The target is an Arc-like DNA binding domain-containing protein from Lactobacillaceae, or possibly one domain of it. Its binding site spans strands, adjoining loops and a stretch of helix, mixing hydrophobic and charged side chains. The binder is an antibody Fv.

Target sequence: MSTKMTTIRFPEDVYEKLKKQAAAKHISINQMVVESVQQFLEESATTNSTMESRLILNQVVKPDKIFADSGLVLVNGIYYRYLTSDNQVIQADTPYLVVEAVGNILTIKPIQK

Starting heavy and light chains: VH: QVQLQESGPGLVKPSETLSLTCTVSGFSLLRYDYHWVRQAPGKGLEWLGVIISSGRSQYNTPFTSRLTISVDTSKNQFSLKLSSVTAADTAVYYCARDLRFAFDHWGQGTLVTVSS VL: EIVLTQSPDFQSVTPKEKVTITCRASQSVKKFLHWYQQKPDQSPKLLIKHASTLQSGIPSRFSGSGSGTDFTLTINSLEAEDAATYYCQQGFRWPLTFGQGTKLEIK

This is the structural model for those sequences.
Amino acid sequence: MSTKMTTIRFPEDVYEKLKKQAAAKHISINQMVVESVQQFLEESATTNSTMESRLILNQVVKPDKIFADSGLVLVNGIYYRYLTSDNQVIQADTPYLVVEAVGNILTIKPIQK
Amino acid sequence: QVQLQESGPGLVKPSETLSLTCTVSGFSLLRYDYHWVRQAPGKGLEWLGVIISSGRSQYNTPFTSRLTISVDTSKNQFSLKLSSVTAADTAVYYCARDLRFAFDHWGQGTLVTVSS
Amino acid sequence: EIVLTQSPDFQSVTPKEKVTITCRASQSVKKFLHWYQQKPDQSPKLLIKHASTLQSGIPSRFSGSGSGTDFTLTINSLEAEDAATYYCQQGFRWPLTFGQGTKLEIK
């Protein structure tokens, strides 16, 4: 059982969020950081989706990239399944905002002026 | 490595609610969409629905009035409730992880029998 | 709903032979067609994803081809452990659907 020690400097707001979440889970800050990093490294090795999902969030999907018959959207050349935030059908000629990205599923919201 | 494990009562009375939980280990629920699939004895596979960690879900059309899929991210679990069951709901129930449109990990399955 | 029709429903095959199983979709699913193997009392196991991509850990005797509506799973030089039921599944459109299955027995 070999461990390495290192020092990490967190922005104060990140540290406070980390401290609050660790307390809620009844684990140490060290344990939460280690588990979070392990999860990130595992997903980076088995999928290419984590950083891609963050880049997709808040993108605008043009109407011609929304395929309502199939339940798919095309974002950056990649197909995703979508769910609408309002549980309504896709409005014609309306751009949508990506408000959530989890796995293959994007939650999209119509952009209203 | 990802492991999925179904749990719940194996026997449910007609008209009652079937309730199952899938526990995900080795991975967080936050990164993938998760599905329920069932298989009646000697029959094929039937997709029931999907859930993501925010609680947003989609159900197969015949089940929209009876099915609820929910998630508890603090326990790394998602659950299925199917109300008003009949003998036709007797099946092996699987939870599965979706990766790029395919189910790459499946639980071992749990048989639920609907009988008086 | 997209209906997937597999052929044959059942096939008894001699070891070392080539086996071909087809899956026909009622509408185009592009390349979002996947193949699973299910042995008795086991969960399904992913073999082929996106019509032709072999899943990690699956023997190279398994291959897939097709796009649109017509898809094929091929097992070259069948082995005894390949006795199972095989399902196609489309991941293109809600609701997700499976073919009725092809049961493969070894003689």

All structures and outcomes here are computed predictions, so experiments might tell a different story. Numbering is sequential along each chain. Antibody residues are marked heavy or light, and unmarked residues belong to the target. The incumbent is the best design so far.

## Candidate 1

Problem: What do heavy S54D and R56I do together in CDR-H2?

Solution: They are predicted to be very damaging, so the start remains the incumbent. Heavy S54 hydrogen-bonds to E100, and heavy R56 to the backbone of T84 and S85. The variant cannot be placed reliably. Aspartate may repel E100, and isoleucine cannot supply arginine's bonds, but neither effect is isolated.

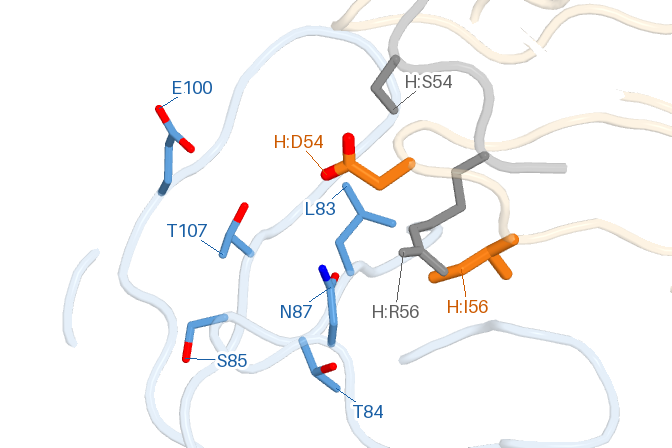
Heavy S54D and R56I near T84, S85 and E100, with old side chains gray, new ones orange and target residues blue. Dashes in these pictures mark polar contacts in a single prediction; the description keeps to bonds found in a majority of the models.

## Candidate 2

Problem: How do light K30R in CDR-L1 and light L96F in CDR-L3 fare?

Solution: The predicted effect is negative. Light K30 hydrogen-bonds to Y79, and light L96 rests against R81. With two mutations and an uncertain pose, the cause stays open.

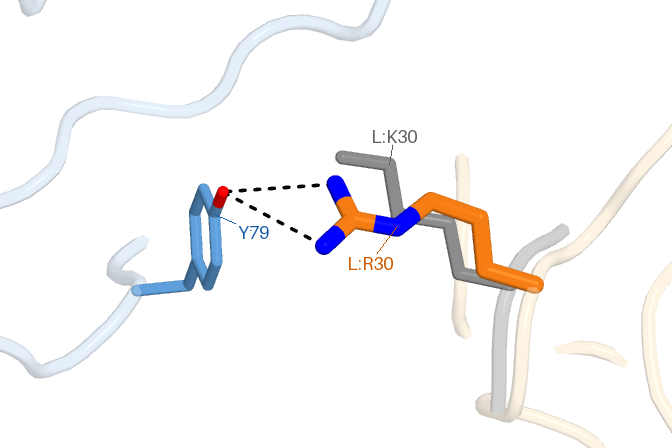
Light K30R beside Y79.

## Candidate 3

Problem: What about light L96Y alone?

Solution: This is a large predicted gain and becomes the incumbent. Leucine packs against R81, whereas tyrosine only grazes it. Elsewhere, hydrogen bonds form from light F92's backbone to R81, heavy D33 to N104 and heavy R56 to T107, while heavy-chain contacts with E43, S85 and I105 drop away. The benefit may come from the whole interface resettling.

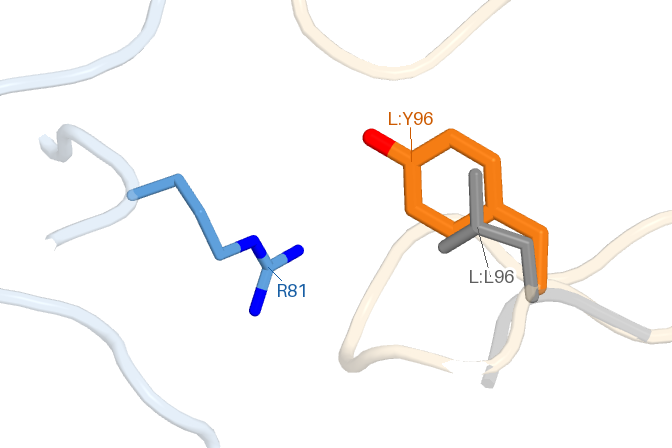
Light L96Y beside R81, with the old binder laid onto the new pose.

## Candidate 4

Problem: What follows from light W94L in CDR-L3?

Solution: It is predicted to be harmful. Tryptophan covers R81, L83 and I105, but leucine reaches only R81. Heavy Q58 picks up L83, while heavy R56 loses its salt bridge to E100. The broad ring probably covers this surface better.

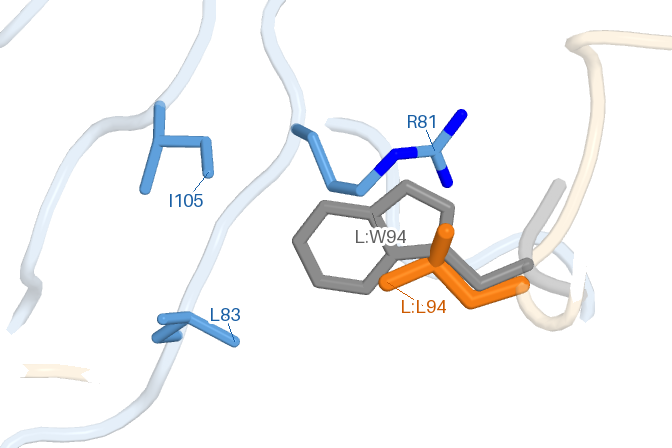
Light W94L with R81, L83 and I105.

## Candidate 5

Problem: Next door, how does light R93T compare?

Solution: The predicted loss is large. Arginine hydrogen-bonds to the D69 backbone and lies against S70. The variant has no dependable pose, but threonine is plausibly too short to reach that loop.

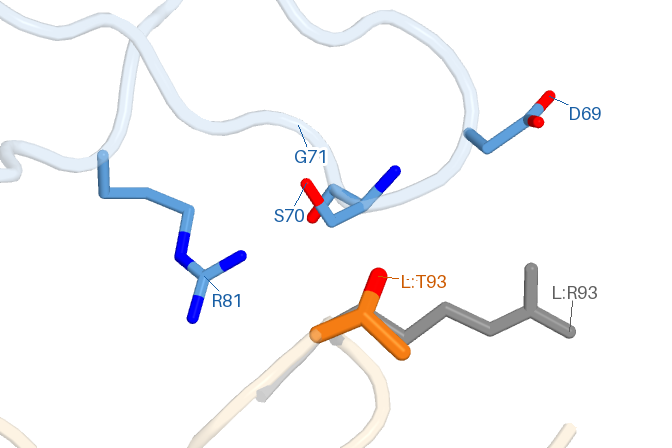
Light R93T near D69 and S70, laid onto the earlier design's pose.

## Candidate 6

Problem: Where does light W94V rank?

Solution: Far below the incumbent: it is predicted to be very harmful. Whether any of tryptophan's packing on R81, L83 and I105 survives is unclear, as the pose is uncertain. Together with leucine, valine suggests that smaller aliphatic groups cover too little here.

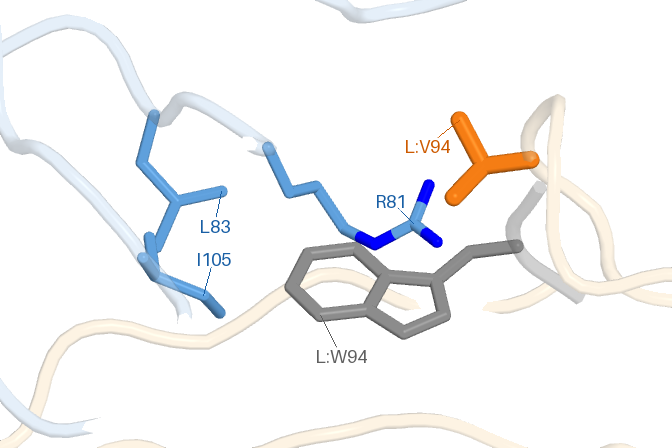
Light W94V with R81, L83 and I105.

## Candidate 7

Problem: What happens when heavy D33R reverses a charge in CDR-H1?

Solution: The predicted effect is strongly negative. Aspartate hydrogen-bonds to N104 and touches I105. No trustworthy pose emerges for arginine, which may be too long for this spot or repelled by nearby R81.

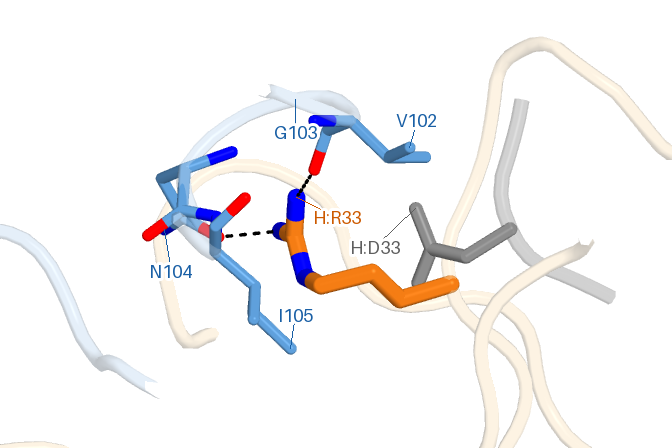
Heavy D33R near V102, N104 and I105.

## Candidate 8

Problem: How does CDR-H2 take heavy I52H?

Solution: It is predicted to be highly damaging. Isoleucine sits on the hydrophobic pair V102 and I105. Histidine's contacts are unresolved, but a polar ring probably suits that patch poorly.

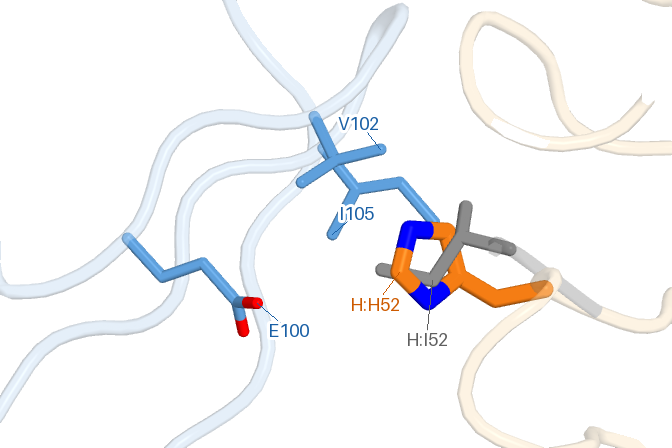
Heavy I52H near E100, V102 and I105.

## Candidate 9

Problem: Light G91W adds a side chain to CDR-L3. With what result?

Solution: A large loss is predicted. The backbone hydrogen bond to R81 persists and heavy V50 gains I105, but heavy F101 leaves L72, and light W94 leaves L83 and I105. The bulky ring may crowd neighboring loops.

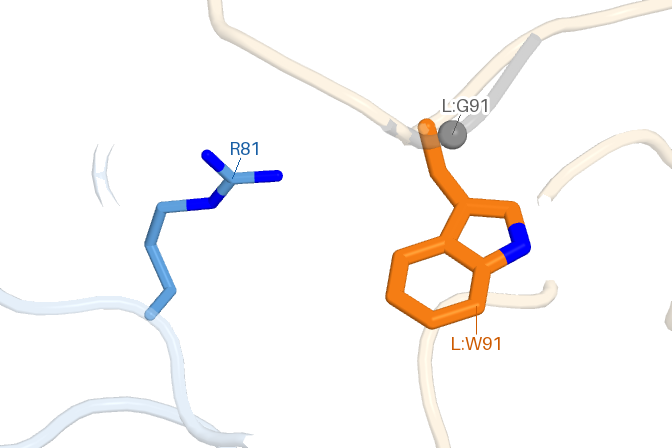
Light G91W beside R81.

## Candidate 10

Problem: What comes of pairing heavy R56Y in CDR-H2 with heavy F101W in CDR-H3?

Solution: The pair is predicted to be severely harmful. Heavy R56 bonds to E100 and T107, while heavy F101 nestles among L72, Y79, Y80 and N104. The variant's placement is uncertain, and lost charge, added bulk or both could be responsible.

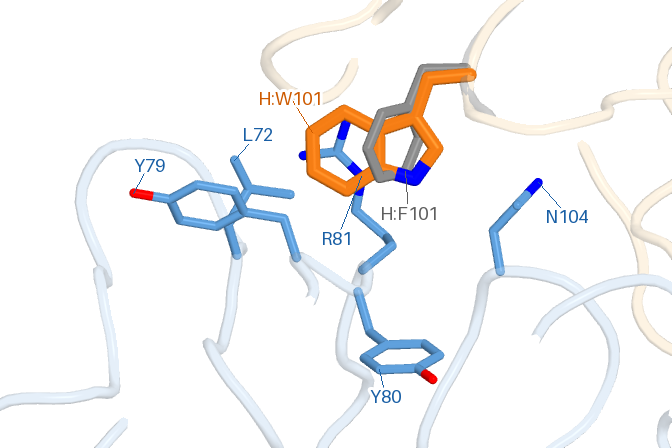
Heavy F101W near L72, Y79 and Y80, laid onto the earlier design's pose.

## Candidate 11

Problem: Which way does light F92V in CDR-L3 move the design?

Solution: Toward a large predicted loss. Valine keeps the backbone bond to R81 but gives up the ring's packing on S70 and L72. Heavy R56 also loses E100 and T107, suggesting a disturbance that spreads across the interface.

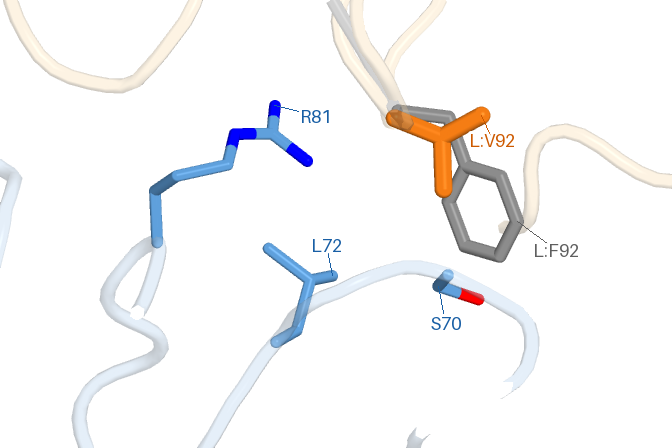
Light F92V with S70, L72 and R81.

## Candidate 12

Problem: What does heavy L99R do in CDR-H3?

Solution: Its predicted effect is sharply negative. Leucine only brushes E43, T46 and N104, and the variant cannot be positioned with confidence. These contacts do not explain so large a loss.

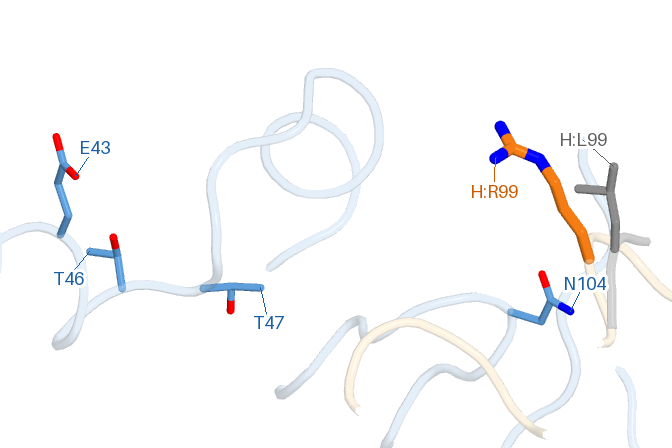
Heavy L99R near E43, T46 and N104.

## Candidate 13

Problem: How does light F92I perform?

Solution: It is predicted to be very damaging. Isoleucine retains S70 and the backbone bond to R81 but misses L72, and heavy R56 loses its salt bridge to E100. Hydrophobicity alone seems insufficient here.

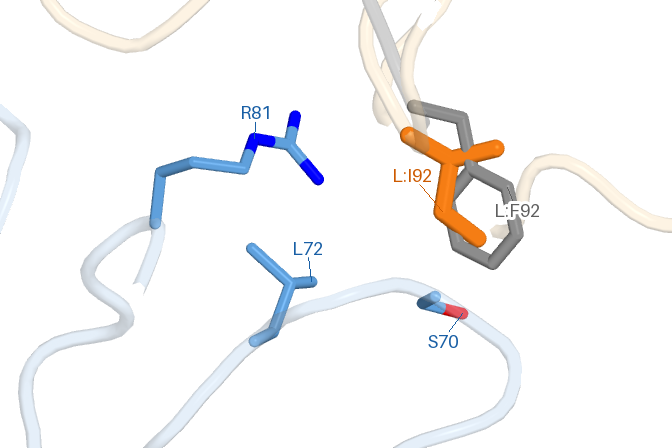
Light F92I with S70, L72 and R81.

## Candidate 14

Problem: What if CDR-H1 receives both heavy F27L and D33P?

Solution: The pair is predicted to be advantageous, and both join the incumbent. Heavy position 27 has no stable target contact before or after. Proline trades aspartate's hydrogen bonds to N104 for packing on V102, while keeping I105. A compact nonpolar ring may suit this patch, though neither mutation can be credited alone.

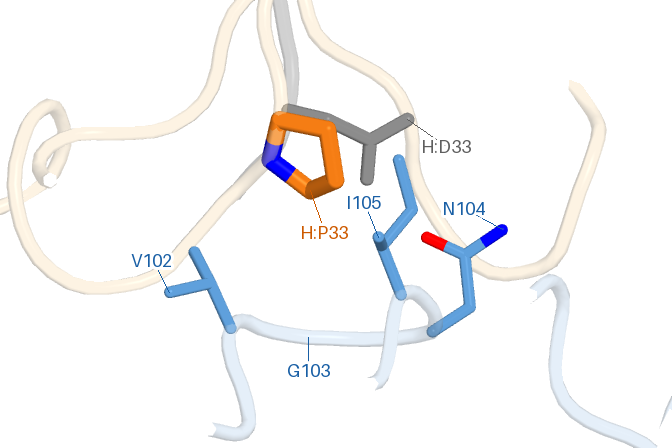
Heavy D33P near V102, N104 and I105.

## Candidate 15

Problem: What is the effect of light G91T?

Solution: It is predicted to be helpful and is carried forward. The backbone bond to R81 remains, and heavy F101 now packs against R81. Threonine may support the loops where tryptophan crowds them. Light W94 loses L83 and I105 here too, so losing those contacts need not be costly in itself.

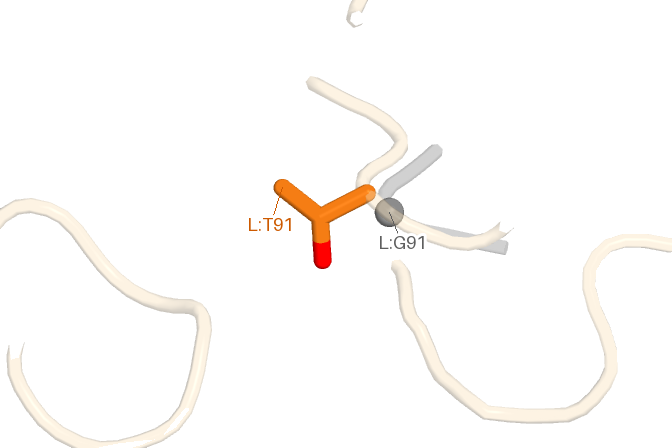
Light G91T, with no target residue close enough to be drawn.

## Candidate 16

Problem: How does heavy R31F in CDR-H1 compare?

Solution: It is predicted to be tolerated, ranking about level, and the incumbent stays. The bond to S49 goes, phenylalanine meets Q39, and heavy Y32 gains a hydrogen bond to E43. The backbone-to-backbone bond with G103 survives, perhaps explaining why the swap matters little.

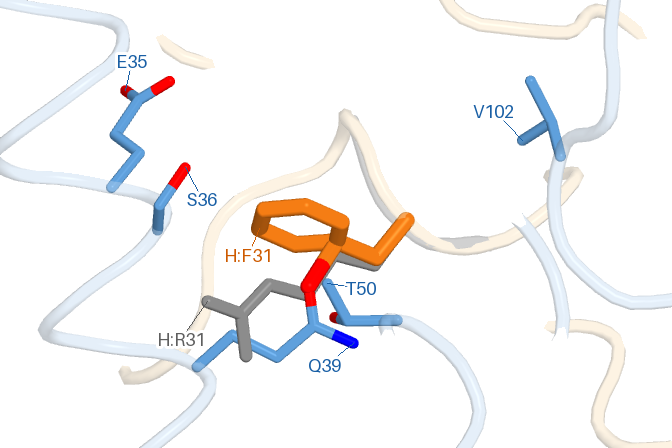
Heavy R31F near Q39, T50 and V102, with the old binder laid onto the new pose.

## Candidate 17

Problem: What do heavy I52Y and F101N yield together?

Solution: A large predicted loss. Heavy I52 covers V102 and I105, while heavy F101 lies against L72, Y79, Y80, R81 and N104. Both mutations add polarity to packed positions, but the pose is unreliable and either could be the cause.

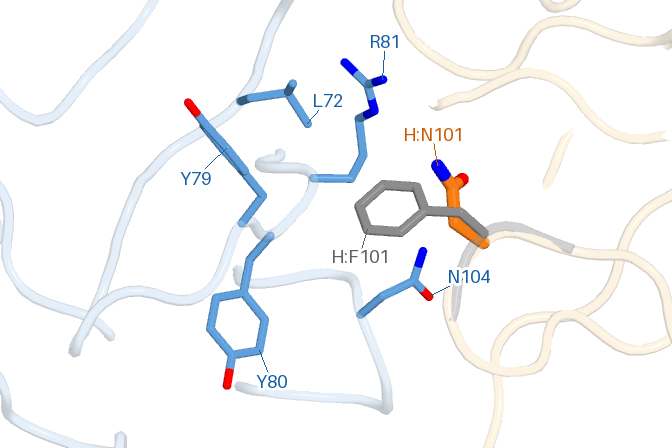
Heavy F101N near L72, Y79 and R81, laid onto the earlier design's pose.

## Candidate 18

Problem: What happens with light F92S?

Solution: The predicted effect is negative. Serine keeps the backbone bond to R81 and loses the packing on S70 and L72. The drop is milder than for valine or isoleucine, possibly because their branching near the backbone adds strain, although they face a different incumbent.

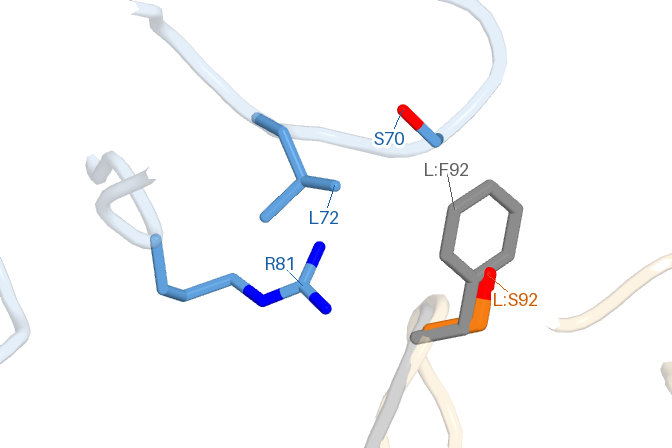
Light F92S with S70, L72 and R81.

## The resulting design

The best design is candidate 15, which carries heavy F27L and D33P with light G91T and L96Y. It is a large predicted gain over the start, and its interface is modelled with confidence.

Final sequences: VH: QVQLQESGPGLVKPSETLSLTCTVSGLSLLRYPYHWVRQAPGKGLEWLGVIISSGRSQYNTPFTSRLTISVDTSKNQFSLKLSSVTAADTAVYYCARDLRFAFDHWGQGTLVTVSS VL: EIVLTQSPDFQSVTPKEKVTITCRASQSVKKFLHWYQQKPDQSPKLLIKHASTLQSGIPSRFSGSGSGTDFTLTINSLEAEDAATYYCQQTFRWPYTFGQGTKLEIK

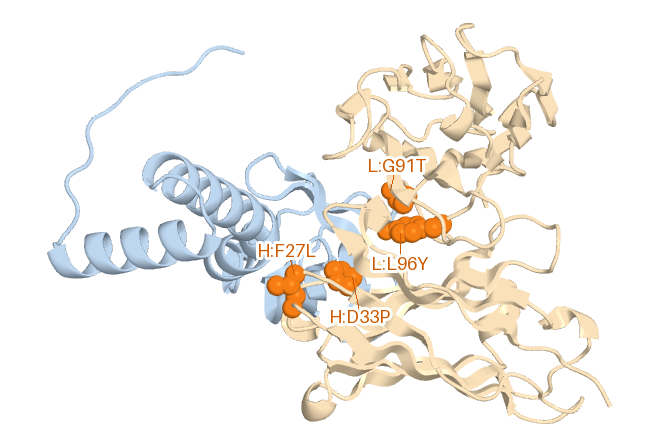
The final complex, with the target pale blue, the binder pale orange and side chains that differ from the start as orange spheres.

## What does this target want?

The predictions favor aromatic side chains around R81 and the neighboring L72 and Y79: heavy F101 and light F92, W94 and Y96. In the final model, light Y96 hydrogen-bonds to R81, as do the backbones of light T91 and F92. Light position 91 does best with modest bulk.

Over V102 and I105, they favor compact nonpolar residues, namely heavy I52 and P33, the latter tested only alongside heavy F27L. Around these patches, the preferred design keeps polar contacts: heavy S54 and R56 to E100, and light R93 to the D69 backbone. Heavy position 31 accepts either arginine or phenylalanine.

They argue against replacing the rings at light 92 and 94 with smaller groups, shortening light R93 to threonine, and placing tryptophan at light 91, histidine at heavy 52, or arginine at heavy 33 or 99.